# Mutating a minibinder against sulfopyruvate decarboxylase

The target was an archaeal sulfopyruvate decarboxylase.

Target sequence: MNTDTPADQYECTARLLSITPDAAIVSNLGVASYVLAGVEDRARNFYQWGSMGSTTPIGLGLALALDDPVTVLDGDGSMVMSLGALATVADQNPPNLTVVVWDNGQYGTTGGQPSASRTVDFAAVARDVGLAATHVSTTDDFEAAYADAVASDEATVVVCDVEPVDPDERPPFDFAHIKWRFRDAVAPSE

Starting binder sequence: SSLADDPDFIDPNPALSAQQTAEWISRQTGESEEYVEEKAREIYQKYKDSGDDAGFYADLFKEFLN

In silico complex, binder last:
Amino acid sequence: MNTDTPADQYECTARLLSITPDAAIVSNLGVASYVLAGVEDRARNFYQWGSMGSTTPIGLGLALALDDPVTVLDGDGSMVMSLGALATVADQNPPNLTVVVWDNGQYGTTGGQPSASRTVDFAAVARDVGLAATHVSTTDDFEAAYADAVASDEATVVVCDVEPVDPDERPPFDFAHIKWRFRDAVAPSE
Amino acid sequence: SSLADDPDFIDPNPALSAQQTAEWISRQTGESEEYVEEKAREIYQKYKDSGDDAGFYADLFKEFLN
Repeated sequence: MNTDTPADQYECTARLLSITPDAAIVSNLGVASYVLAGVEDRARNFYQWGSMGSTTPIGLGLALALDDPVTVLDGDGSMVMSLGALATVADQNPPNLTVVVWDNGQYGTTGGQPSASRTVDFAAVARDVGLAATHVSTTDDFEAAYADAVASDEATVVVCDVEPVDPDERPPFDFAHIKWRFRDAVAPSE
Repeated sequence: SSLADDPDFIDPNPALSAQQTAEWISRQTGESEEYVEEKAREIYQKYKDSGDDAGFYADLFKEFLN
């Protein structure tokens, strides 16, 4: 089968985990979290499911508190709701932060109503507020861009065009939360 | 009660995200959720009028992870 489609989000996620196996990851609710959990559920995965638009601010806060790599896995809809967060990321510029935006381009037209997320060039916006930013469309280019971002001395935004996915295993909304509860239930407090 | 029910939080959605963060910190550190939530409420007062969400989360994480 021909793979004319944009980057494979599952493969990209597996490769970023391989490059930064000790990263703390803050992932946006929905597809980003389902894909991350499906590739590898880890103690350091923070599956954000509360307020849409909070994913990048939480990740920035975490990067300011840790020396370890911090990676945000944000969605295009979530990033539109928090574009101002990019200015704050640029101002703080933590070297250990990489903000990945999965841009799946879905649902660009619905009965004549435009989608704001389809008119935003996230890499251009990031660059306008002073961030290093790259826009890629293949899994191999994503891997290279992510490795470069992690190696750099500055916070970097990587926008990746991905094929829309419908995860084969759709854990319930609580799946990631249930995994955390399971680990918490075996905590050594006794 | 949870941070989502705290009348000092202006927007339930930000309180819910702060609650998730407190639960995550509790699992990473072994501190009780109640103690982390108490600190989150104290820190949130500093930020509730500014819209500086990243500053709030930075202070909260630094309190426990540093």

All structures and outcomes here were computed, and none was measured in an experiment.

## Round 1: W24F

W24F, in helix 1, scored below the starting design in the prediction. The tryptophan had rested against the target's F46 and L62, whereas the mutant could not be placed reliably. Phenylalanine kept an aromatic ring but was probably too small to cover this hydrophobic patch. The starting sequence remained the working design.

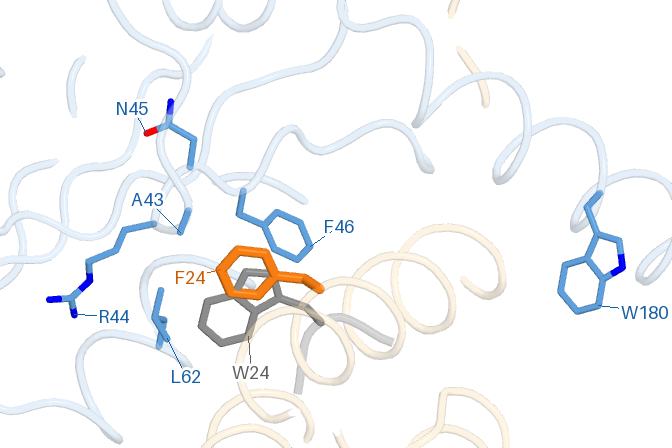
W24F near target F46 and L62, with the old side chain gray, the new one orange and target residues blue. The close-ups each come from a single predicted structure, whose polar contacts are dashed; some don't hold up in repeat predictions, and the text doesn't count them.

## Round 2: R27K and F61V

Predicted affinity fell sharply with R27K and F61V, and both were dropped. In helix 1, R27 had touched target W180; in helix 3, F61 had covered target I58, G61 and L62. No dependable pose emerged. Valine may have been too short to fill the space over the target's glycine, though the lysine could also have contributed.

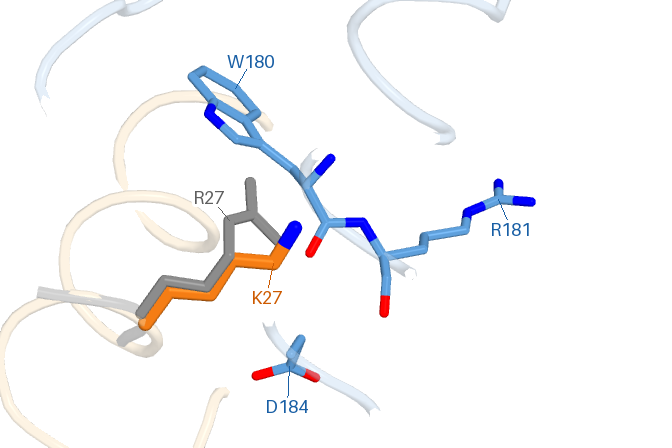
R27K laid onto the earlier pose, beside target W180, R181 and D184.

## Round 3: Y57V

On its own, Y57V in helix 3 was predicted to be harmful and was not kept. The tyrosine had leaned on target I58, and without it the binder's placement became uncertain. Valine's shorter reach and weaker preference for helices were both plausible causes.

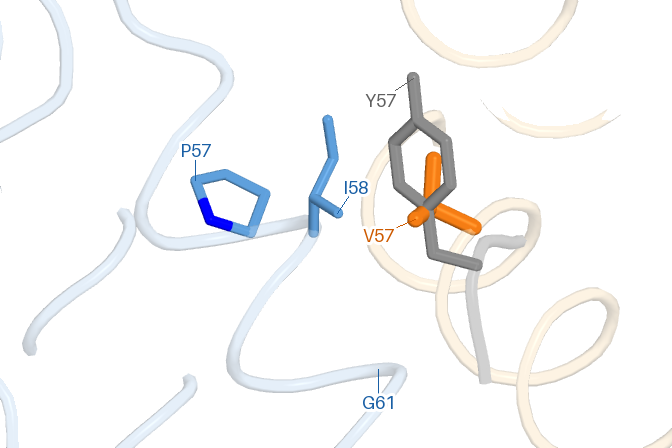
Y57V laid onto the earlier pose, with target P57, I58 and G61.

## Round 4: L16E and D52F

With L16E and D52F, predicted affinity rose sharply. In helix 1, L16 had contacted target W49 and G50; in the shifted pose, E16 lay against target I178. The binder's loop residue D52 had lacked a steady partner, while F52 reached target F182.

The new aromatic contact may have buried more hydrophobic surface, and glutamate may have suited the nearby target K179 and R181, but neither mutation was tested alone. Both entered the working design.

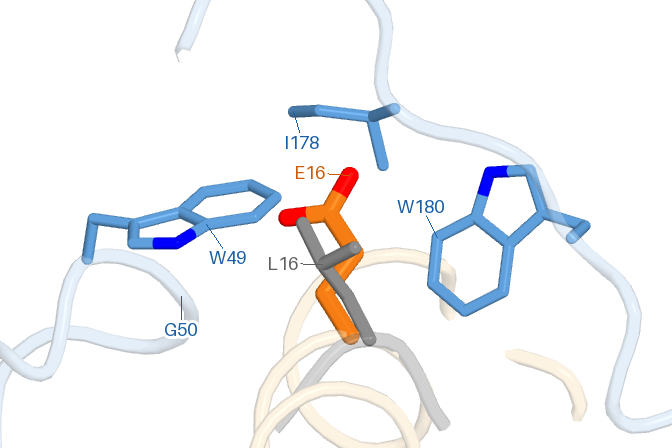
L16E with the old binder laid onto the new pose, showing target W49, G50 and I178.

## Round 5: T21V and Y57F

The pair T21V and Y57F came out behind the working design in the prediction and was set aside. In helix 1, V21 kept the threonine's contact with target F46 and added I58, while binder F57 kept target I58 and added P57. However, the pose moved, and hydrogen bonds from binder S17 and Q20 to the backbone of target S51 and G50, respectively, disappeared. Those losses may have outweighed the extra packing.

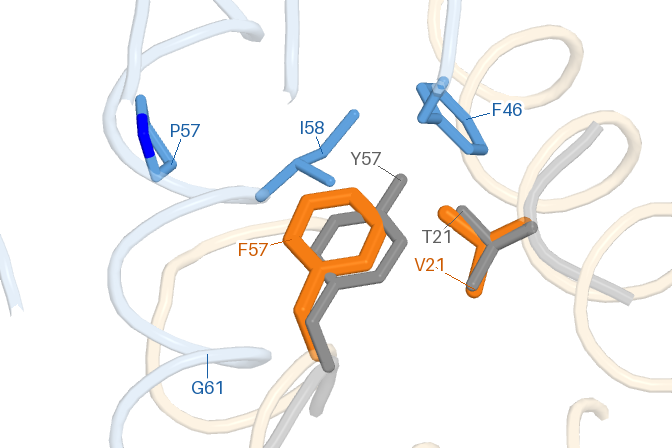
Y57F and T21V among target F46, P57, I58 and G61.

## Round 6: E16A and Y57R

E16A with Y57R was predicted to destabilize the complex greatly, so neither was retained. E16 had contacted target I178 and Y57 target I58, but the mutant had no trustworthy pose. Alanine offered less packing surface, and arginine's charge probably fitted poorly beside a hydrophobic isoleucine.

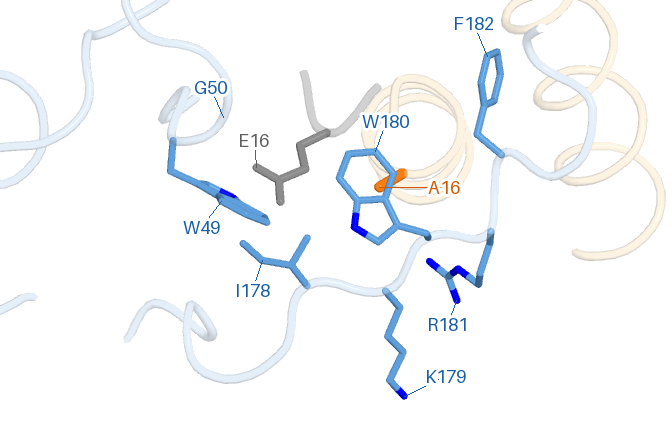
E16A laid onto the earlier pose, near target I178, K179 and R181.

## Round 7: E37R and F52Y

The variant carrying E37R and F52Y scored far below the working design and was discarded. In helix 2, E37 had formed a salt bridge with target R181, while F52 had touched target F182. The new contacts could not be established. Reversing the charge likely turned attraction into repulsion, although burying the tyrosine's hydroxyl could also have been costly.

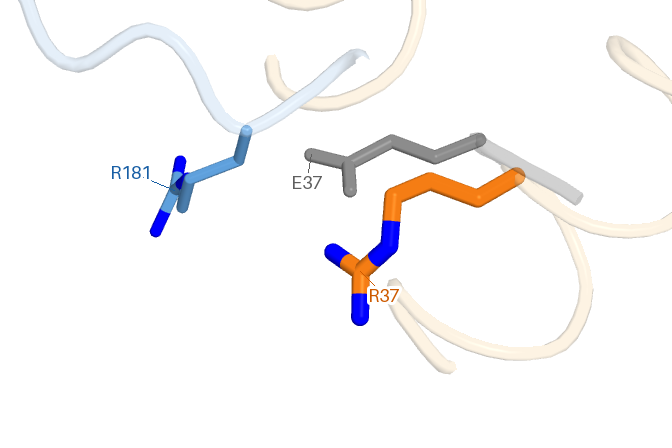
E37R laid onto the earlier pose, next to target R181.

## Round 8: Y44F and A54L

Together, Y44F and A54L were predicted to be very harmful and were left out. Y44, in helix 2, had met target V186, and A54, in helix 3, had sat against target P57 and L60. The prediction gave no clear arrangement for the mutant. Leucine may have crowded a spot suited to a methyl group, though the loss of the tyrosine hydroxyl was not tested separately.

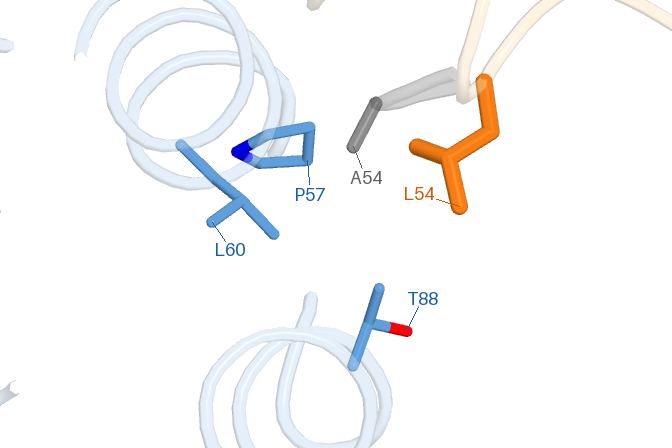
A54L laid onto the earlier pose, with target P57, L60 and T88.

## Round 9: Y57V and A58H

Predicted affinity fell steeply when Y57V was combined with A58H, and the working design stood. Y57 had contacted target I58, and its helix 3 neighbour A58 had fitted against target G61 and L64. The mutant's position was unresolved. Y57V had already scored poorly in the starting design, and histidine perhaps added a clash where the helices ran close together.

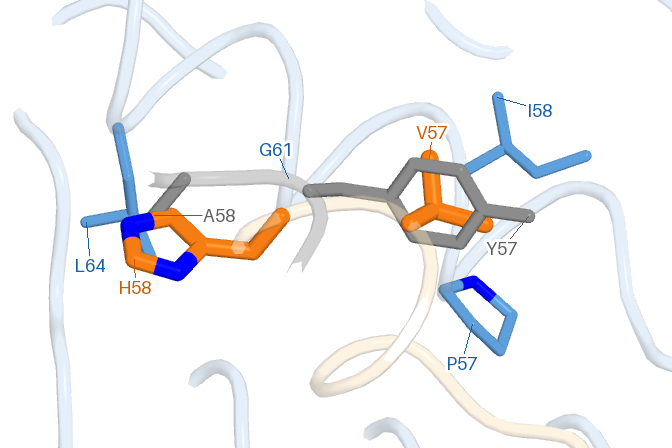
A58H and Y57V with target P57, I58, G61 and L64.

## Round 10: A58L and F61I

A58L and F61I came out far behind in the prediction and were rejected. The original residues had shared a stretch of target helix, the alanine over G61 and L64 and the phenylalanine over I58, G61 and L62. No reliable complex was obtained. Since both replacements were hydrophobic, the result suggested that this surface also demanded the appropriate shape.

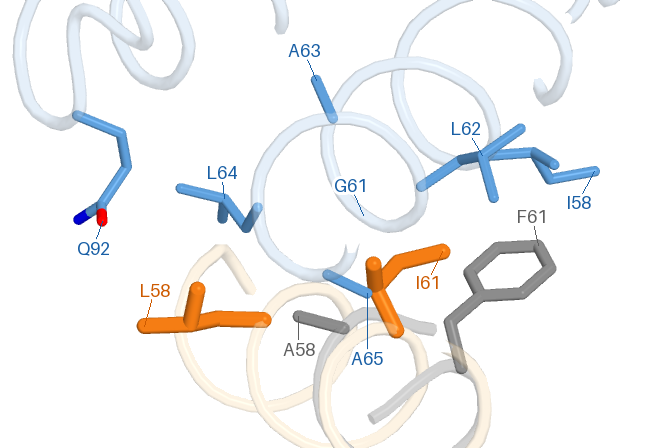
F61I and A58L laid onto the earlier pose, facing target I58, G61, L62 and L64.

## Round 11: P12I and Q19Y

The helix 1 mutations P12I and Q19Y scored below the working design and were not adopted. P12 had only grazed target W180, and Q19 had brushed target K179, R181 and F182. After a shift in pose, I12 met target W49 and G50, Y19 met target F182, and binder Q20 gained a hydrogen bond to the backbone of target Y47. These apparent gains did not explain the outcome.

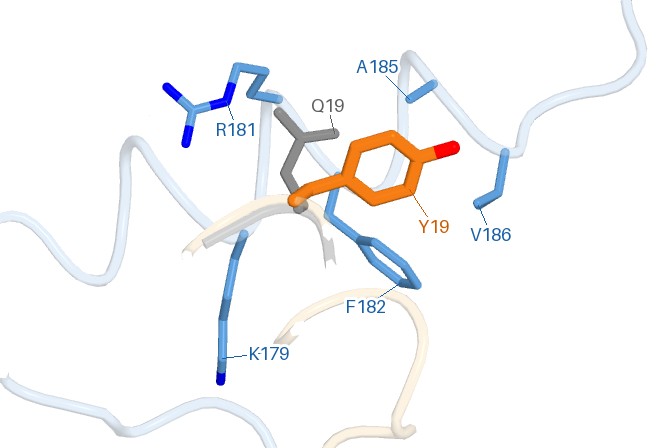
Q19Y near target K179, R181 and F182.

## Round 12: P14F and T21V

P14F and T21V, both in helix 1, were predicted to stabilize the complex, and they joined the working design. P14 had skimmed target S51, whereas F14 found no lasting partner. V21 again added target I58 to the existing F46 contact, plausibly because a methyl group suited this nonpolar site better than threonine's hydroxyl.

As the pose shifted, the backbone of binder N13 gained a hydrogen bond to target S51, Q20 gained one to the backbone of target Y47, and F52 reached target T88. Binder S17 lost its bond to the backbone of target S51. T21V had also been part of the losing pair in round 5, so the gain could not be assigned to valine alone.

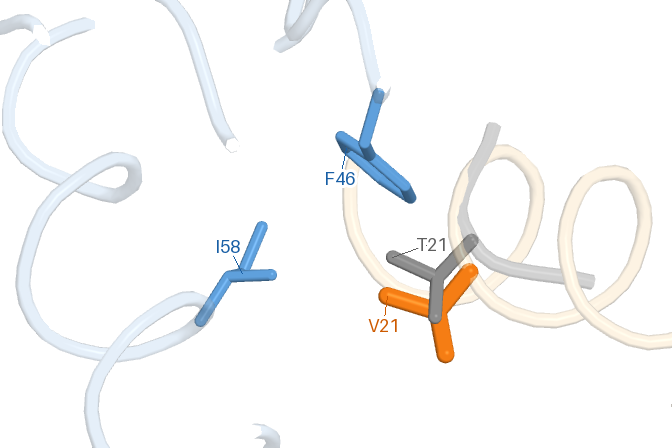
T21V beside target F46 and I58.

## Round 13: N13Y and W24V

A large fall in predicted affinity followed N13Y and W24V, and neither was kept. In helix 1, Y13 preserved the asparagine's main-chain hydrogen bond to target S51 but lost its packing there. W24 had spanned target R44, F46 and L62 and hydrogen-bonded to the backbone of N45; in the altered pose, V24 reached only target F46. As in round 1, the broad indole ring seemed hard to replace.

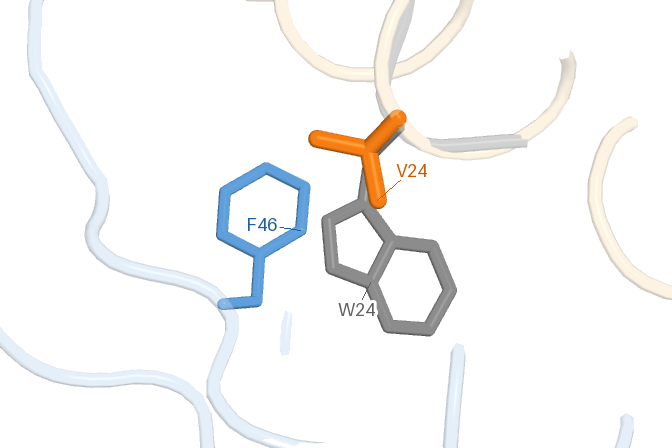
W24V with the old binder laid onto the new pose, beside target F46.

## Round 14: D8Q

The loop mutation D8Q was predicted to be helpful and was carried forward. Neither aspartate nor glutamine made steady contact with the target, and binder Q20 lost its hydrogen bond to the backbone of target G50. The contacts therefore offered no explanation, though removing a negative charge might have helped indirectly.

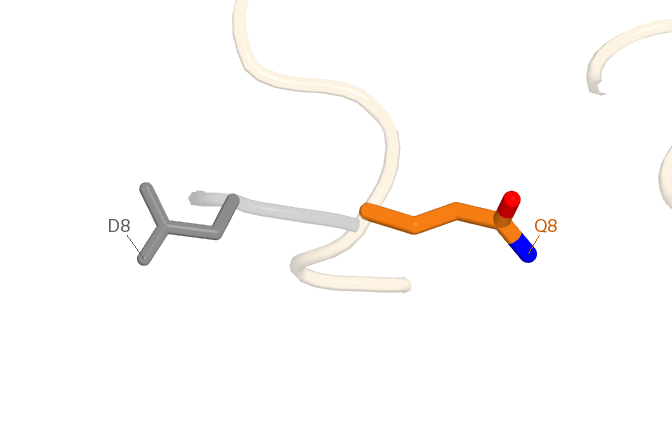
D8Q with the old binder laid onto the new pose and no target residue close enough to draw.

## Round 15: Q20S and R27E

Q20S with R27E was predicted to be harmless, scoring about level with the working design, which stayed unchanged. In helix 1, S20 preserved the glutamine's packing with target F46 and W49 and its hydrogen bond to the W49 backbone, and made a further bond to W49. Binder S17 regained its bond to the backbone of target S51, and Q19 touched target W49. Neither R27 nor E27 had a consistent partner. Serine apparently covered much of the glutamine's role, but the added contacts brought no net gain.

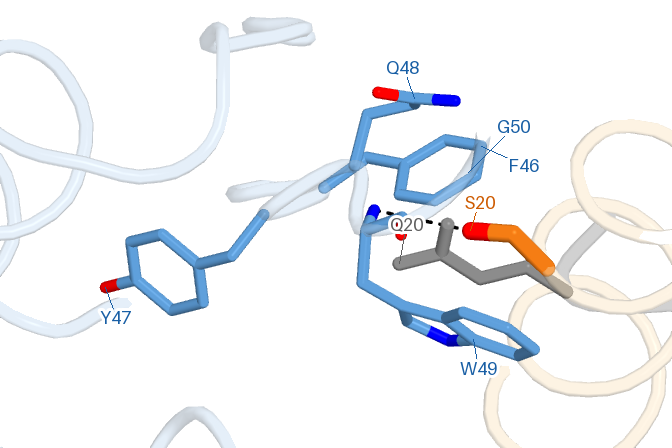
Q20S with target F46, Y47, W49 and G50.

## Round 16: R27P and L65Y

The prediction put R27P and L65Y far behind, and both were dropped. P27 touched target W180, where R27 had by now no steady contact, but proline lacks a backbone NH and may have distorted helix 1. In the binder's closing loop, L65 had rested on target L66, a contact that tyrosine did not maintain. Either change could have been responsible.

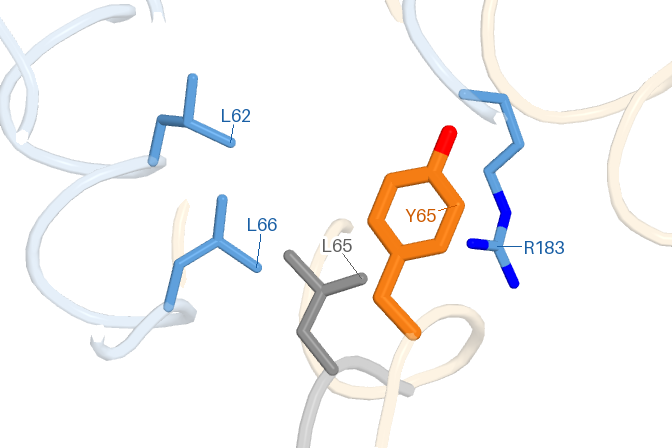
L65Y near target L62, L66 and R183.

## Round 17: F52H and A58Q

F52H and A58Q were predicted to destabilize the complex severely and were not retained. F52 had lain against target T88 and Q92, while H52 held no stable contact. A58 had met target G61 and L64, while Q58 met only L64. The pose moved, and binder S17 lost a hydrogen bond to target S51. The more polar ring probably packed less well, and the longer glutamine may have pushed the helices apart.

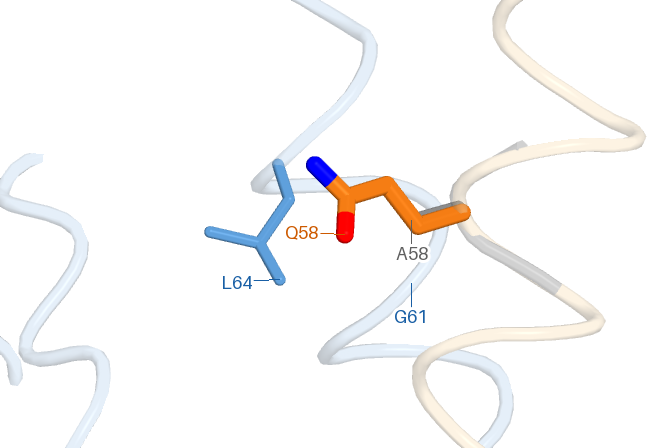
A58Q beside target G61 and L64.

## The resulting design

The best design was the working design from round 14. It carried D8Q, P14F, L16E, T21V and D52F, scored far above the start, and had a confidently predicted interface.

Final binder sequence: SSLADDPQFIDPNFAESAQQVAEWISRQTGESEEYVEEKAREIYQKYKDSGFDAGFYADLFKEFLN

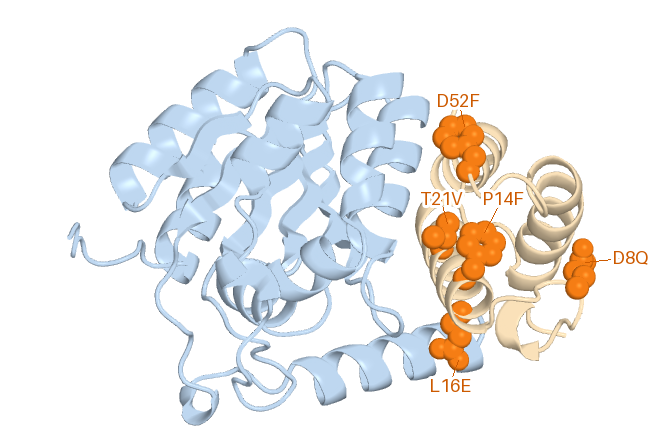
The final complex, with the target pale blue, the binder pale orange and side chains that differ from the start as orange spheres.

## What this target wanted from a binder

Along binder helix 1, the predictions favored tryptophan at position 24, covering target R44, F46 and L62 and bonding to the N45 backbone. Valine at 21 extended the packing to target I58, although its benefit was never isolated. Polar side chains supplied hydrogen bonds: S17 to target S51 and S54, Q20 to the backbone of target W49, and Q28 to that of target A43. Serine also appeared acceptable at 20.

Along helix 3, they favored alanines at 54 and 58 and the aromatic Y57 and F61, fitted against the target helix from P57 to A65. Hydrophobic binder loop residues flanked this patch, with F52 on target T88 and Q92 and L65 on target L66. Glutamine was preferred to aspartate at binder position 8, for no visible reason at the interface.

The predictions argued against shrinking the binder's W24 or Y57. With less certainty, because the mutations came in pairs, they also disfavored shrinking F61, enlarging A54 or A58, making F52 or L65 more polar, reversing the charge of E37, and putting proline at position 27.